Side-chain changes in a minibinder against a Paracoccus invasion associated locus B protein

The target was an invasion associated locus B family protein from Paracoccus, and the sequence used may represent one domain of it. Its binding site was a patch of strands and loops, faced by a helical minibinder of 67 residues.

Target sequence: MIRFDSAALGLAGLLLAVTGAQAQEPATCDPATDRCSGLVRLVAEGDQTFATVSLQVGKSRADAVLFVIAPLGIAARPGVRIVANPGAVEIPLPLDVCFPDGCRASADLSAEQLAQVTGAQTLSVQFIPFSSTETVSGELAVADLIAPLRQAGVNLP

Starting binder sequence: SKYKNMSEQQEYMFMSFIGNMVMFVRNGAISEDQAYEILEDYVKQYPKLAEDERKVWEEDFEELLNS

Modelled complex:
Amino acid sequence: MIRFDSAALGLAGLLLAVTGAQAQEPATCDPATDRCSGLVRLVAEGDQTFATVSLQVGKSRADAVLFVIAPLGIAARPGVRIVANPGAVEIPLPLDVCFPDGCRASADLSAEQLAQVTGAQTLSVQFIPFSSTETVSGELAVADLIAPLRQAGVNLP
Amino acid sequence: SKYKNMSEQQEYMFMSFIGNMVMFVRNGAISEDQAYEILEDYVKQYPKLAEDERKVWEEDFEELLNS
């Protein structure tokens, strides 16, 4: 579910959070590489995609990559940021490449970062629209990203 | 193509981009005037669109914003 959070007007013009999570989908696993991906699509008003978040991990290894597909029209140099809560753990995701349907950002997660992500309750996906000083954010429940991976047999912290 | 100086694929990208600007306006991250400025900057890569078809894309933006 996507929610608008327009609190904190006086806090230096920061931003409004928009969002909630889509329905949970089964993980996708590649038997050739033994890696699985969990995926959540965050949808804004009017069925517009705010972002797509994916966690890719090996079933027998702890190495992980966090991906975000962000919309065209964001400021490229700041990239994307994930904030895991509680704990406010920040993970910067630089942009890798842009396609007609969005820009992919990614980060290789350390074992500590993976544990922080899988142990969180929510992830906030954040970026800055071009020519804006405002950060927009979208929130997903970590369980929507992680539970399908565990059901697929992925050994997560 | 709705825009005679764009291919169908370019038009698809532009309509998707208008949708992103609408999303940012609704979110409060940019104003309508900022969205117009960004869209004007986008269309500069298509000079005939910027001059001859301005009303068309402005109407698309307004329609989507108000839907």

All structures were predictions, and every effect on binding was computed from those models, not measured.

In the starting model, the binder's first helix laid M13, F17, N20, M23, F24 and N27 across the site, meeting the target's 71–73 loop and nearby residues such as Q48, F50 and P100. Binder A29, in the following loop, and Q34 and I38, in the second helix, met the target's 129–132 loop. Each variant was made from the best design so far, the incumbent, and compared with it.

Q9E+M13W was predicted to be helpful. Both positions lay in the first helix. Binder residue 9 had no consistent contact with the target as either glutamine or glutamate. M13 had rested against target P100, and W13 kept that contact while extending to D101. A broad indole ring suits the face of a proline, so the tryptophan was the likelier contributor, although the changes were not tested separately. Both were carried forward in the new incumbent.

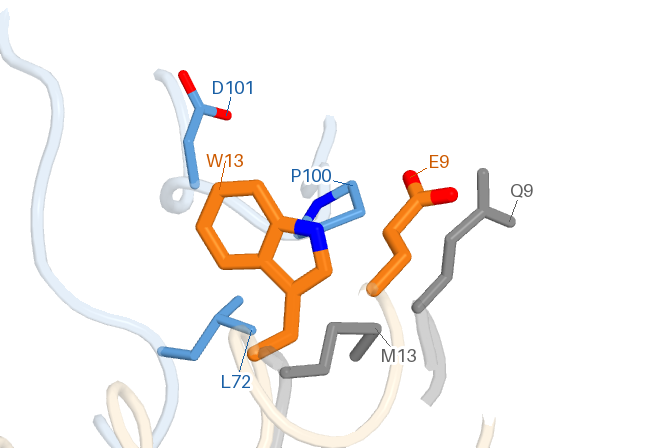
M13W and Q9E near target L72, P100 and D101, with old side chains in gray, new ones in orange and target residues in blue. Dashes in these pictures mark polar contacts in a single prediction; the text goes by what most predictions agree on, which may be fewer bonds.

With N20L+A29L, predicted affinity fell sharply. Binder N20 had hydrogen-bonded to target Q48 and the backbone of L72 while lying against P71. Binder A29 had sat against target P129, with its backbone hydrogen-bonded to S132. The variant could not be placed reliably on the target. Leucine cannot make asparagine's side-chain hydrogen bonds and needs more room than alanine, so either change could have been responsible.

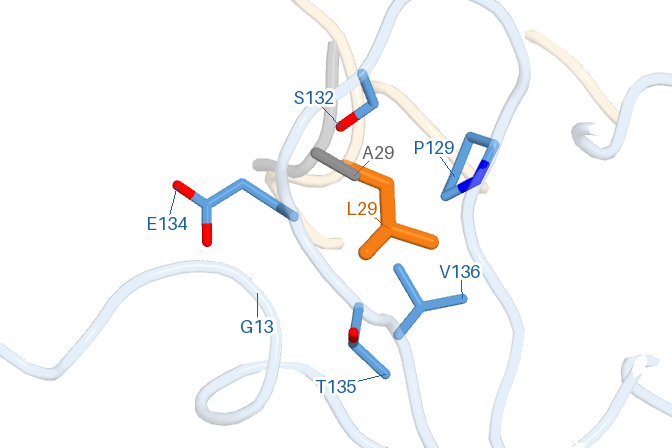
A29L, with the variant laid onto the earlier design's pose, near target P129, S132, E134 and V136.

I38Y, in the second helix, made a much poorer predicted binder. Isoleucine had leaned on target F130, and tyrosine kept that contact and added a hydrogen bond to the F130 backbone. Elsewhere, however, binder F17 lost touch with target G73. The longer side chain may have shifted the binder enough to loosen the first helix, at a cost the new bond did not repay.

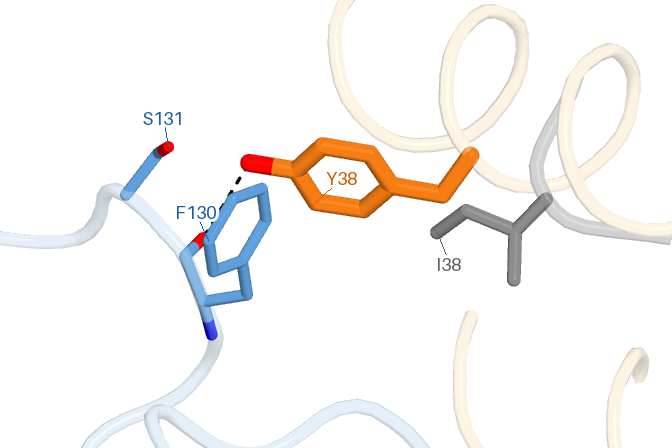
I38Y beside target F130 and S131.

F17N+N20S was expected to hurt badly. In the incumbent, binder F17 covered target L72 and G73, and N20, a helical turn away, bonded to Q48 and L72. With both replaced by smaller polar residues, the prediction gave no dependable binding arrangement. The pair removed nonpolar cover and polar reach from the same target loop, and their shares of the loss could not be separated here.

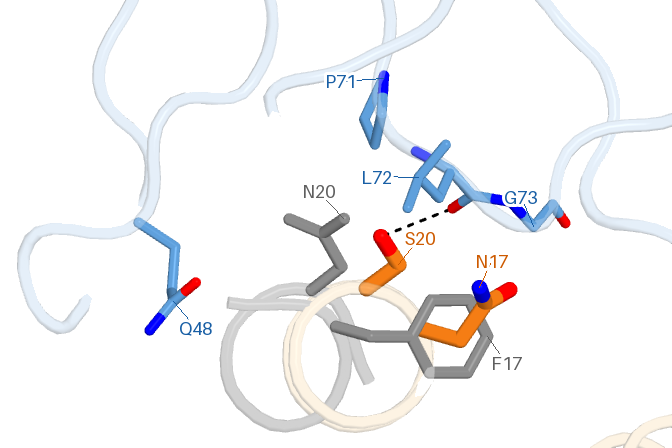
N20S and F17N with target Q48, P71, L72 and G73.

G28L was predicted to be very harmful. This glycine, in the loop after the first helix, had only grazed target L16, and leucine only grazed E134. Meanwhile binder F24 lost its contact with target F127. Glycines at helix ends often adopt backbone angles that other residues tolerate poorly, so leucine may have strained the turn and disturbed the neighboring interface.

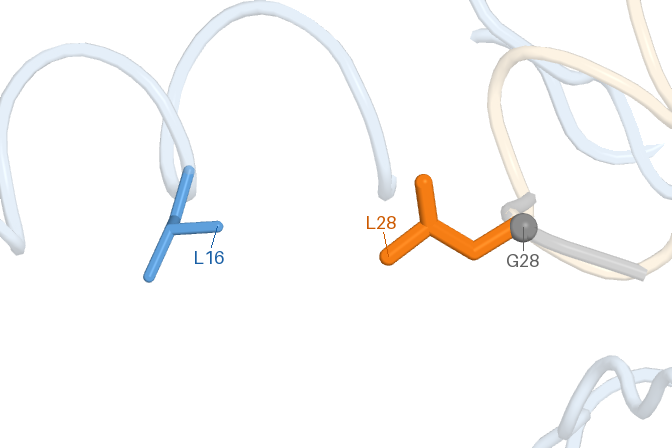
G28L and target L16.

F17N on its own lowered predicted affinity by a wide margin. The phenyl ring that had lain over target L72 and G73 was gone, and no trustworthy pose emerged. A leucine beside a glycine offers a surface well suited to a flat hydrophobic group, which a short polar amide would replace poorly. This change was thus sufficient to unsettle the modelled complex even with binder N20 intact.

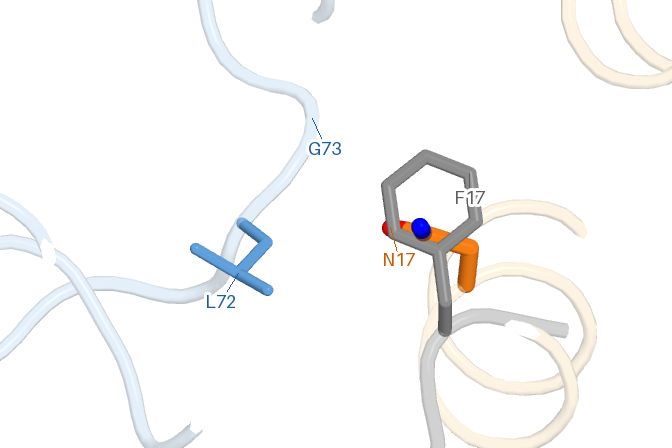
F17N next to target L72 and G73.

Y12K+R26K was also a far poorer predicted binder. Binder residue 12 made no lasting target contact before or after. R26, late in the first helix, had rested against target E45, which lysine only brushed, and binder N27 lost its contact with target L16. Lysine kept the positive charge but lacked arginine's reach and broad guanidinium group, which may have mattered. These modest differences did not fully explain so large a loss, and an indirect effect of Y12K remained possible.

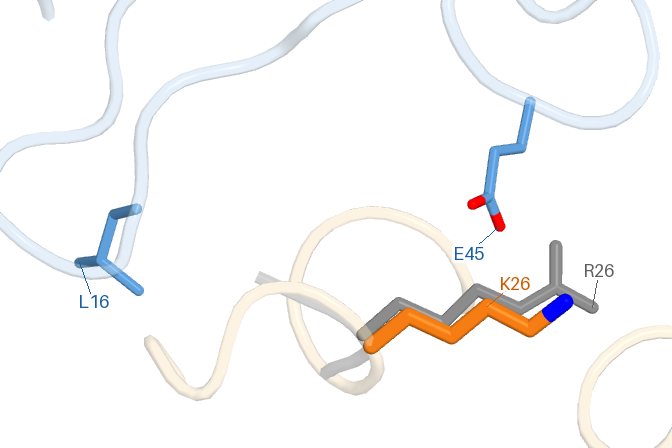
R26K with target L16 and E45.

For N20S alone, the computed affinity dropped steeply. Serine kept the hydrogen bond to the backbone of target L72 but lost the bond to Q48 and the contact with P71. The rest of the interface rearranged: binder Y12 reached target P100, and W13 gained L72 and C98 while leaving D101. Binder F24 and R26 also parted from target F127 and E45, respectively. Serine was apparently too short to bridge the target's strand and loop as asparagine had, and the new contacts did not compensate.

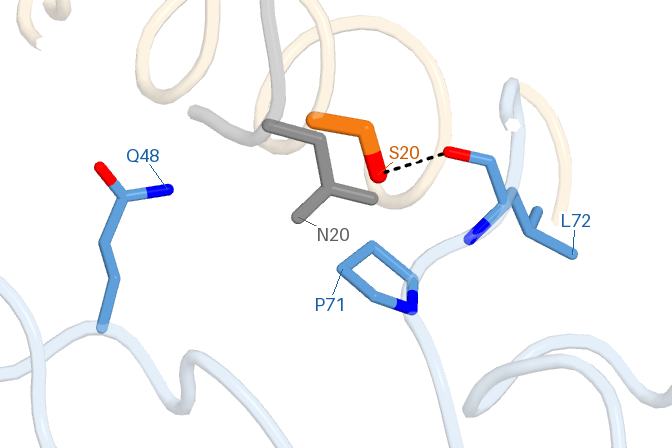
N20S among target Q48, P71 and L72.

S16A was expected to hurt, though less severely. At this position in the binder's first helix, serine and alanine alike made only glancing contact with target Q48. Alanine usually favors a helix, yet removing the hydroxyl carried a clear predicted cost, which the contacts did not explain. The incumbent kept its serine.

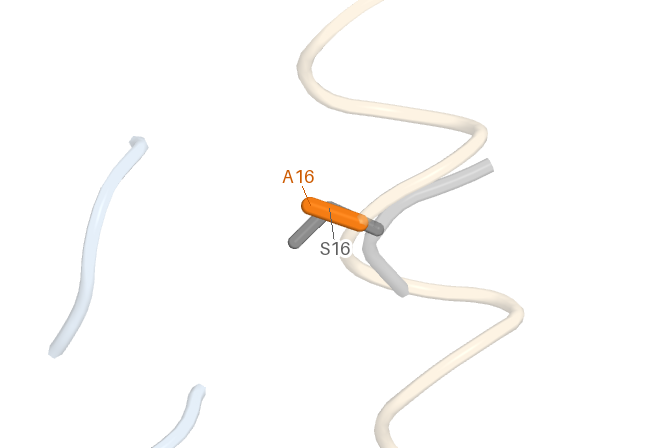
S16A, with no target residue close enough to be drawn.

Combining N20S+R26K was predicted to do substantial harm. The incumbent's links from N20 to target Q48, P71 and L72, and from R26 to target E45, gave way to a model with no well-defined placement. N20S had already been costly alone, so this variant said little about the lysine itself.

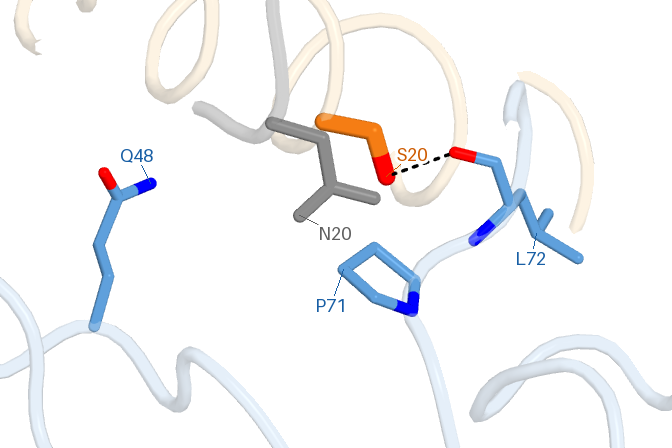
N20S facing target Q48, P71 and L72.

Predicted affinity fell a long way with A29R. Alanine had tucked against target P129 and held its backbone within hydrogen-bonding distance of S132, whereas the arginine variant found no reliable position. Target E134 was nearby, but the chance of a charge pair brought no evident benefit. The binder's loop probably approached too closely here to admit a long side chain.

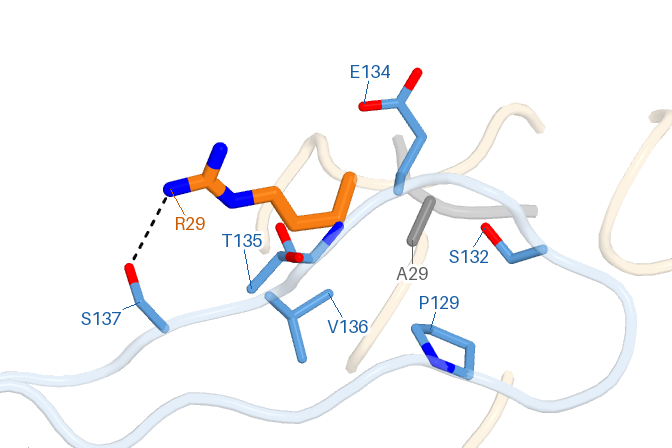
A29R near target P129, S132, E134 and V136.

A29I+I30L gave a much poorer predicted binder. Besides the close fit of A29, the incumbent had I30 skimming target P129 through S132. After the changes, the binder's placement was again uncertain. Leucine, arginine and isoleucine at position 29 had each accompanied this kind of result, consistent with a shortage of space, though I30L could have contributed here.

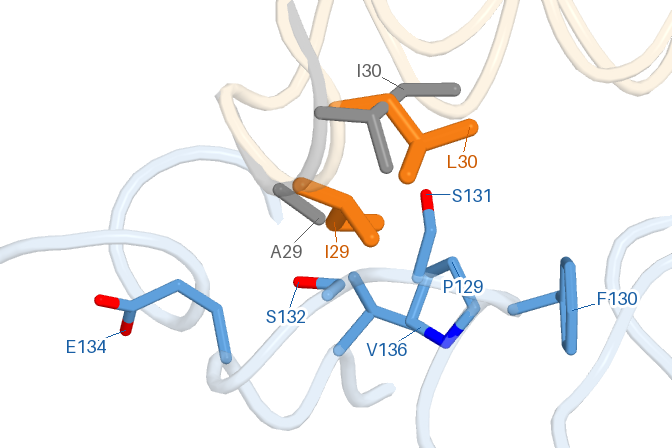
A29I and I30L, with the variant laid onto the earlier design's pose, beside target P129, F130, S131 and S132.

N27M raised predicted affinity greatly. At the end of the binder's first helix, asparagine had touched target L16 and V136. Methionine kept V136 and exchanged L16 for F50, a strand residue also contacted by binder M23. A flexible nonpolar chain plausibly suited this hydrophobic patch better than an amide that made no hydrogen bond to it. The variant became the incumbent, carrying Q9E+M13W+N27M, and in its model binder F24 also met target I74 and I30 rested against target S132.

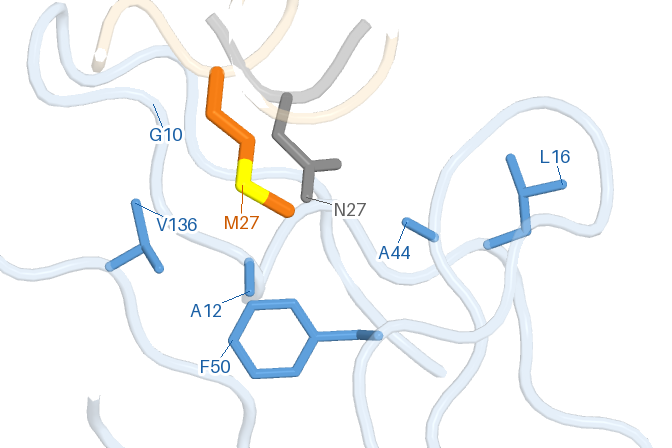
N27M with target L16, A44, F50 and V136.

Against that incumbent, M27L+I38Y was expected to hurt. Leucine touched target V18 and V136 but not F50. Tyrosine stayed against target F130 and hydrogen-bonded to its backbone and to S131. Yet binder F17 lost target G73, F24 lost I74, and I30 lost S132. Neither change was isolated on this background, but for a second time extra hydrogen bonds from Y38 came with looser packing elsewhere and no net predicted gain.

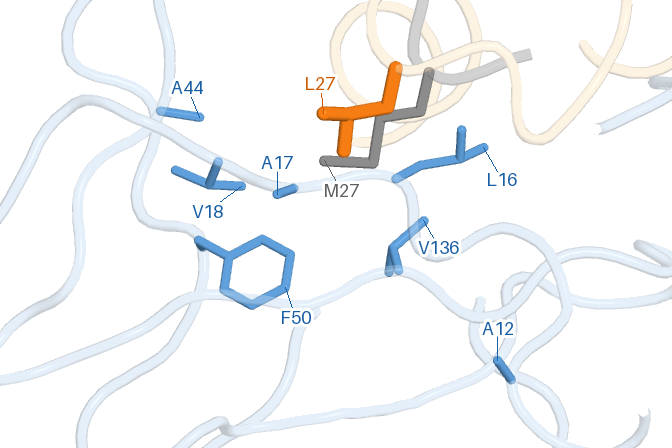
M27L among target L16, V18, F50 and V136.

M27Y was a poorer predicted binder than the incumbent. Tyrosine lay against target V18 and A44 in place of F50 and V136, and binder F24 lost target I74. The rigid ring seemed unable to enter the space that methionine occupied, suggesting that shape mattered here as well as nonpolar surface.

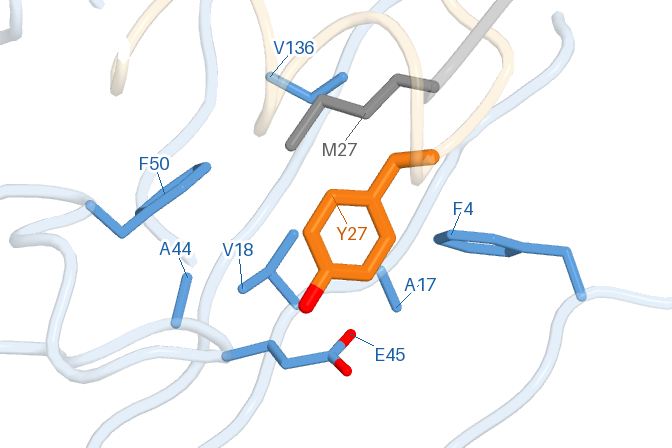
M27Y near target V18, A44, F50 and V136.

F17N+I30L was predicted to be strongly harmful. The binder could be placed this time, and N17 still touched target L72, but no longer G73. Binder residue 30 contacted target S132 as either isoleucine or leucine. The visible loss was therefore at position 17, in line with the earlier F17N result, and the separate effect of I30L stayed unknown.

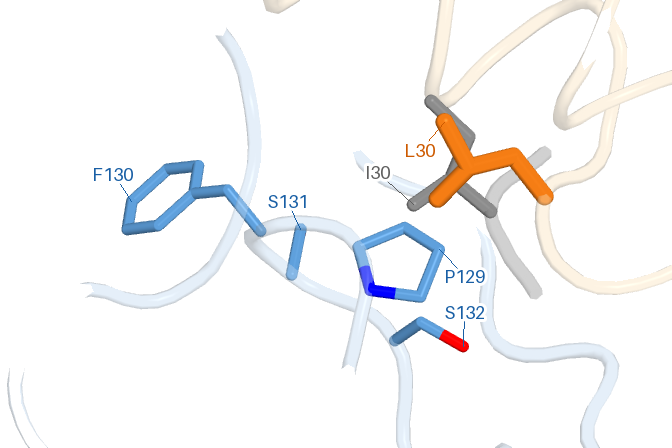
I30L alongside target P129, F130, S131 and S132.

F17N+M27L brought a large fall in predicted affinity. N17 retained only target L72, and L27 retained V136 without F50. Nonpolar contact thus thinned at both positions along the first helix. Leucine had now missed F50 in both variants containing L27, perhaps because its branched chain had less reach than methionine, but its own cost was not isolated.

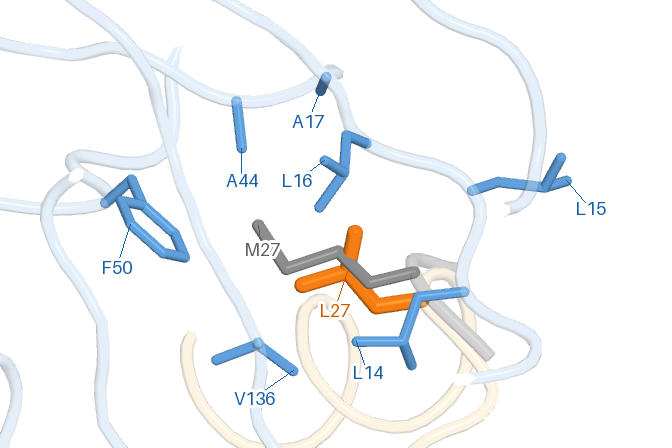
M27L with target L16, A44, F50 and V136.

R26N was predicted to be harmful. Arginine had lain against target E45, while asparagine made no persistent contact with the target. The shorter, neutral side chain presumably gave up both the reach to that glutamate and a favorable charge near it. This single change supported keeping arginine more directly than the paired lysine variants had.

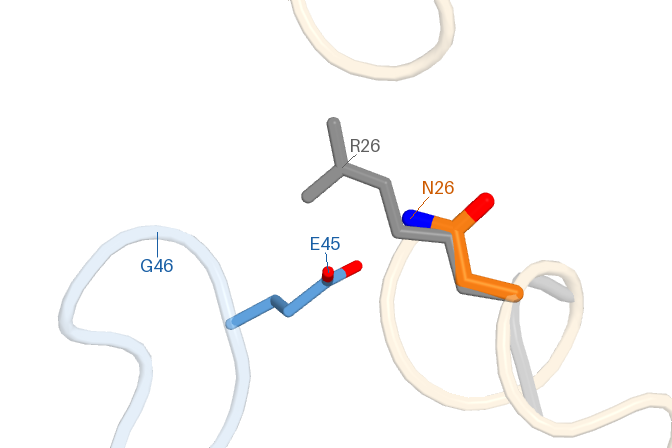
R26N beside target E45 and G46.

F17N, made alone on the incumbent containing M27, was expected to hurt greatly. Asparagine touched target L72 but left G73 uncovered. Unlike the same change on the earlier incumbent, it still allowed the binder to be placed, possibly because M27 helped hold it. Even so, the phenyl ring appeared to be needed on both backgrounds.

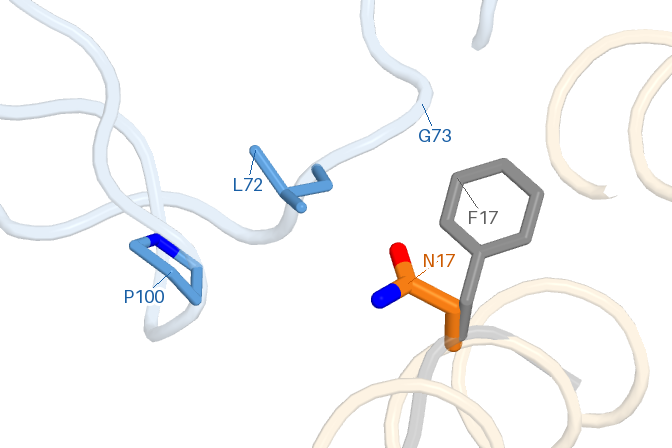
F17N near target L72, G73 and P100.

The best design overall was Q9E+M13W+N27M, a far better predicted binder than the start, with a confidently modelled interface.

Final binder sequence: SKYKNMSEEQEYWFMSFIGNMVMFVRMGAISEDQAYEILEDYVKQYPKLAEDERKVWEEDFEELLNS

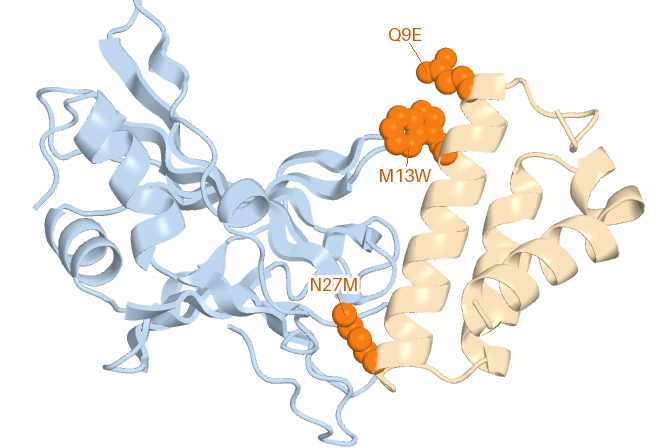
The whole final complex, with the target in pale blue, the binder in pale orange and the side chains that differ from the start as orange spheres.

Taken together, the predictions favored a largely hydrophobic first helix with a well-placed polar anchor. At binder position 17 they favored an aromatic ring over target L72 and G73, at 20 an asparagine bridging Q48 and the L72 backbone, and at 27 a flexible methionine reaching F50 and V136. Arginine at 26 suited target E45. Tryptophan at 13 covered target P100 and D101, though its predicted benefit was seen only together with Q9E. Binder M23 and F24 lay centrally, sharing target P71, and Q34 bonded to the backbone of target S131, but none of these was varied.

Beyond that helix, the models preferred glycine at binder position 28, alanine at 29 against target P129, and isoleucine at 38 against target F130. They disfavored bulk at 28 and 29, tyrosine at 27 or 38, shorter polar replacements at 17, 20 and 26, and loss of the hydroxyl at 16. Added hydrogen bonds brought no predicted gain when packing elsewhere was lost with them.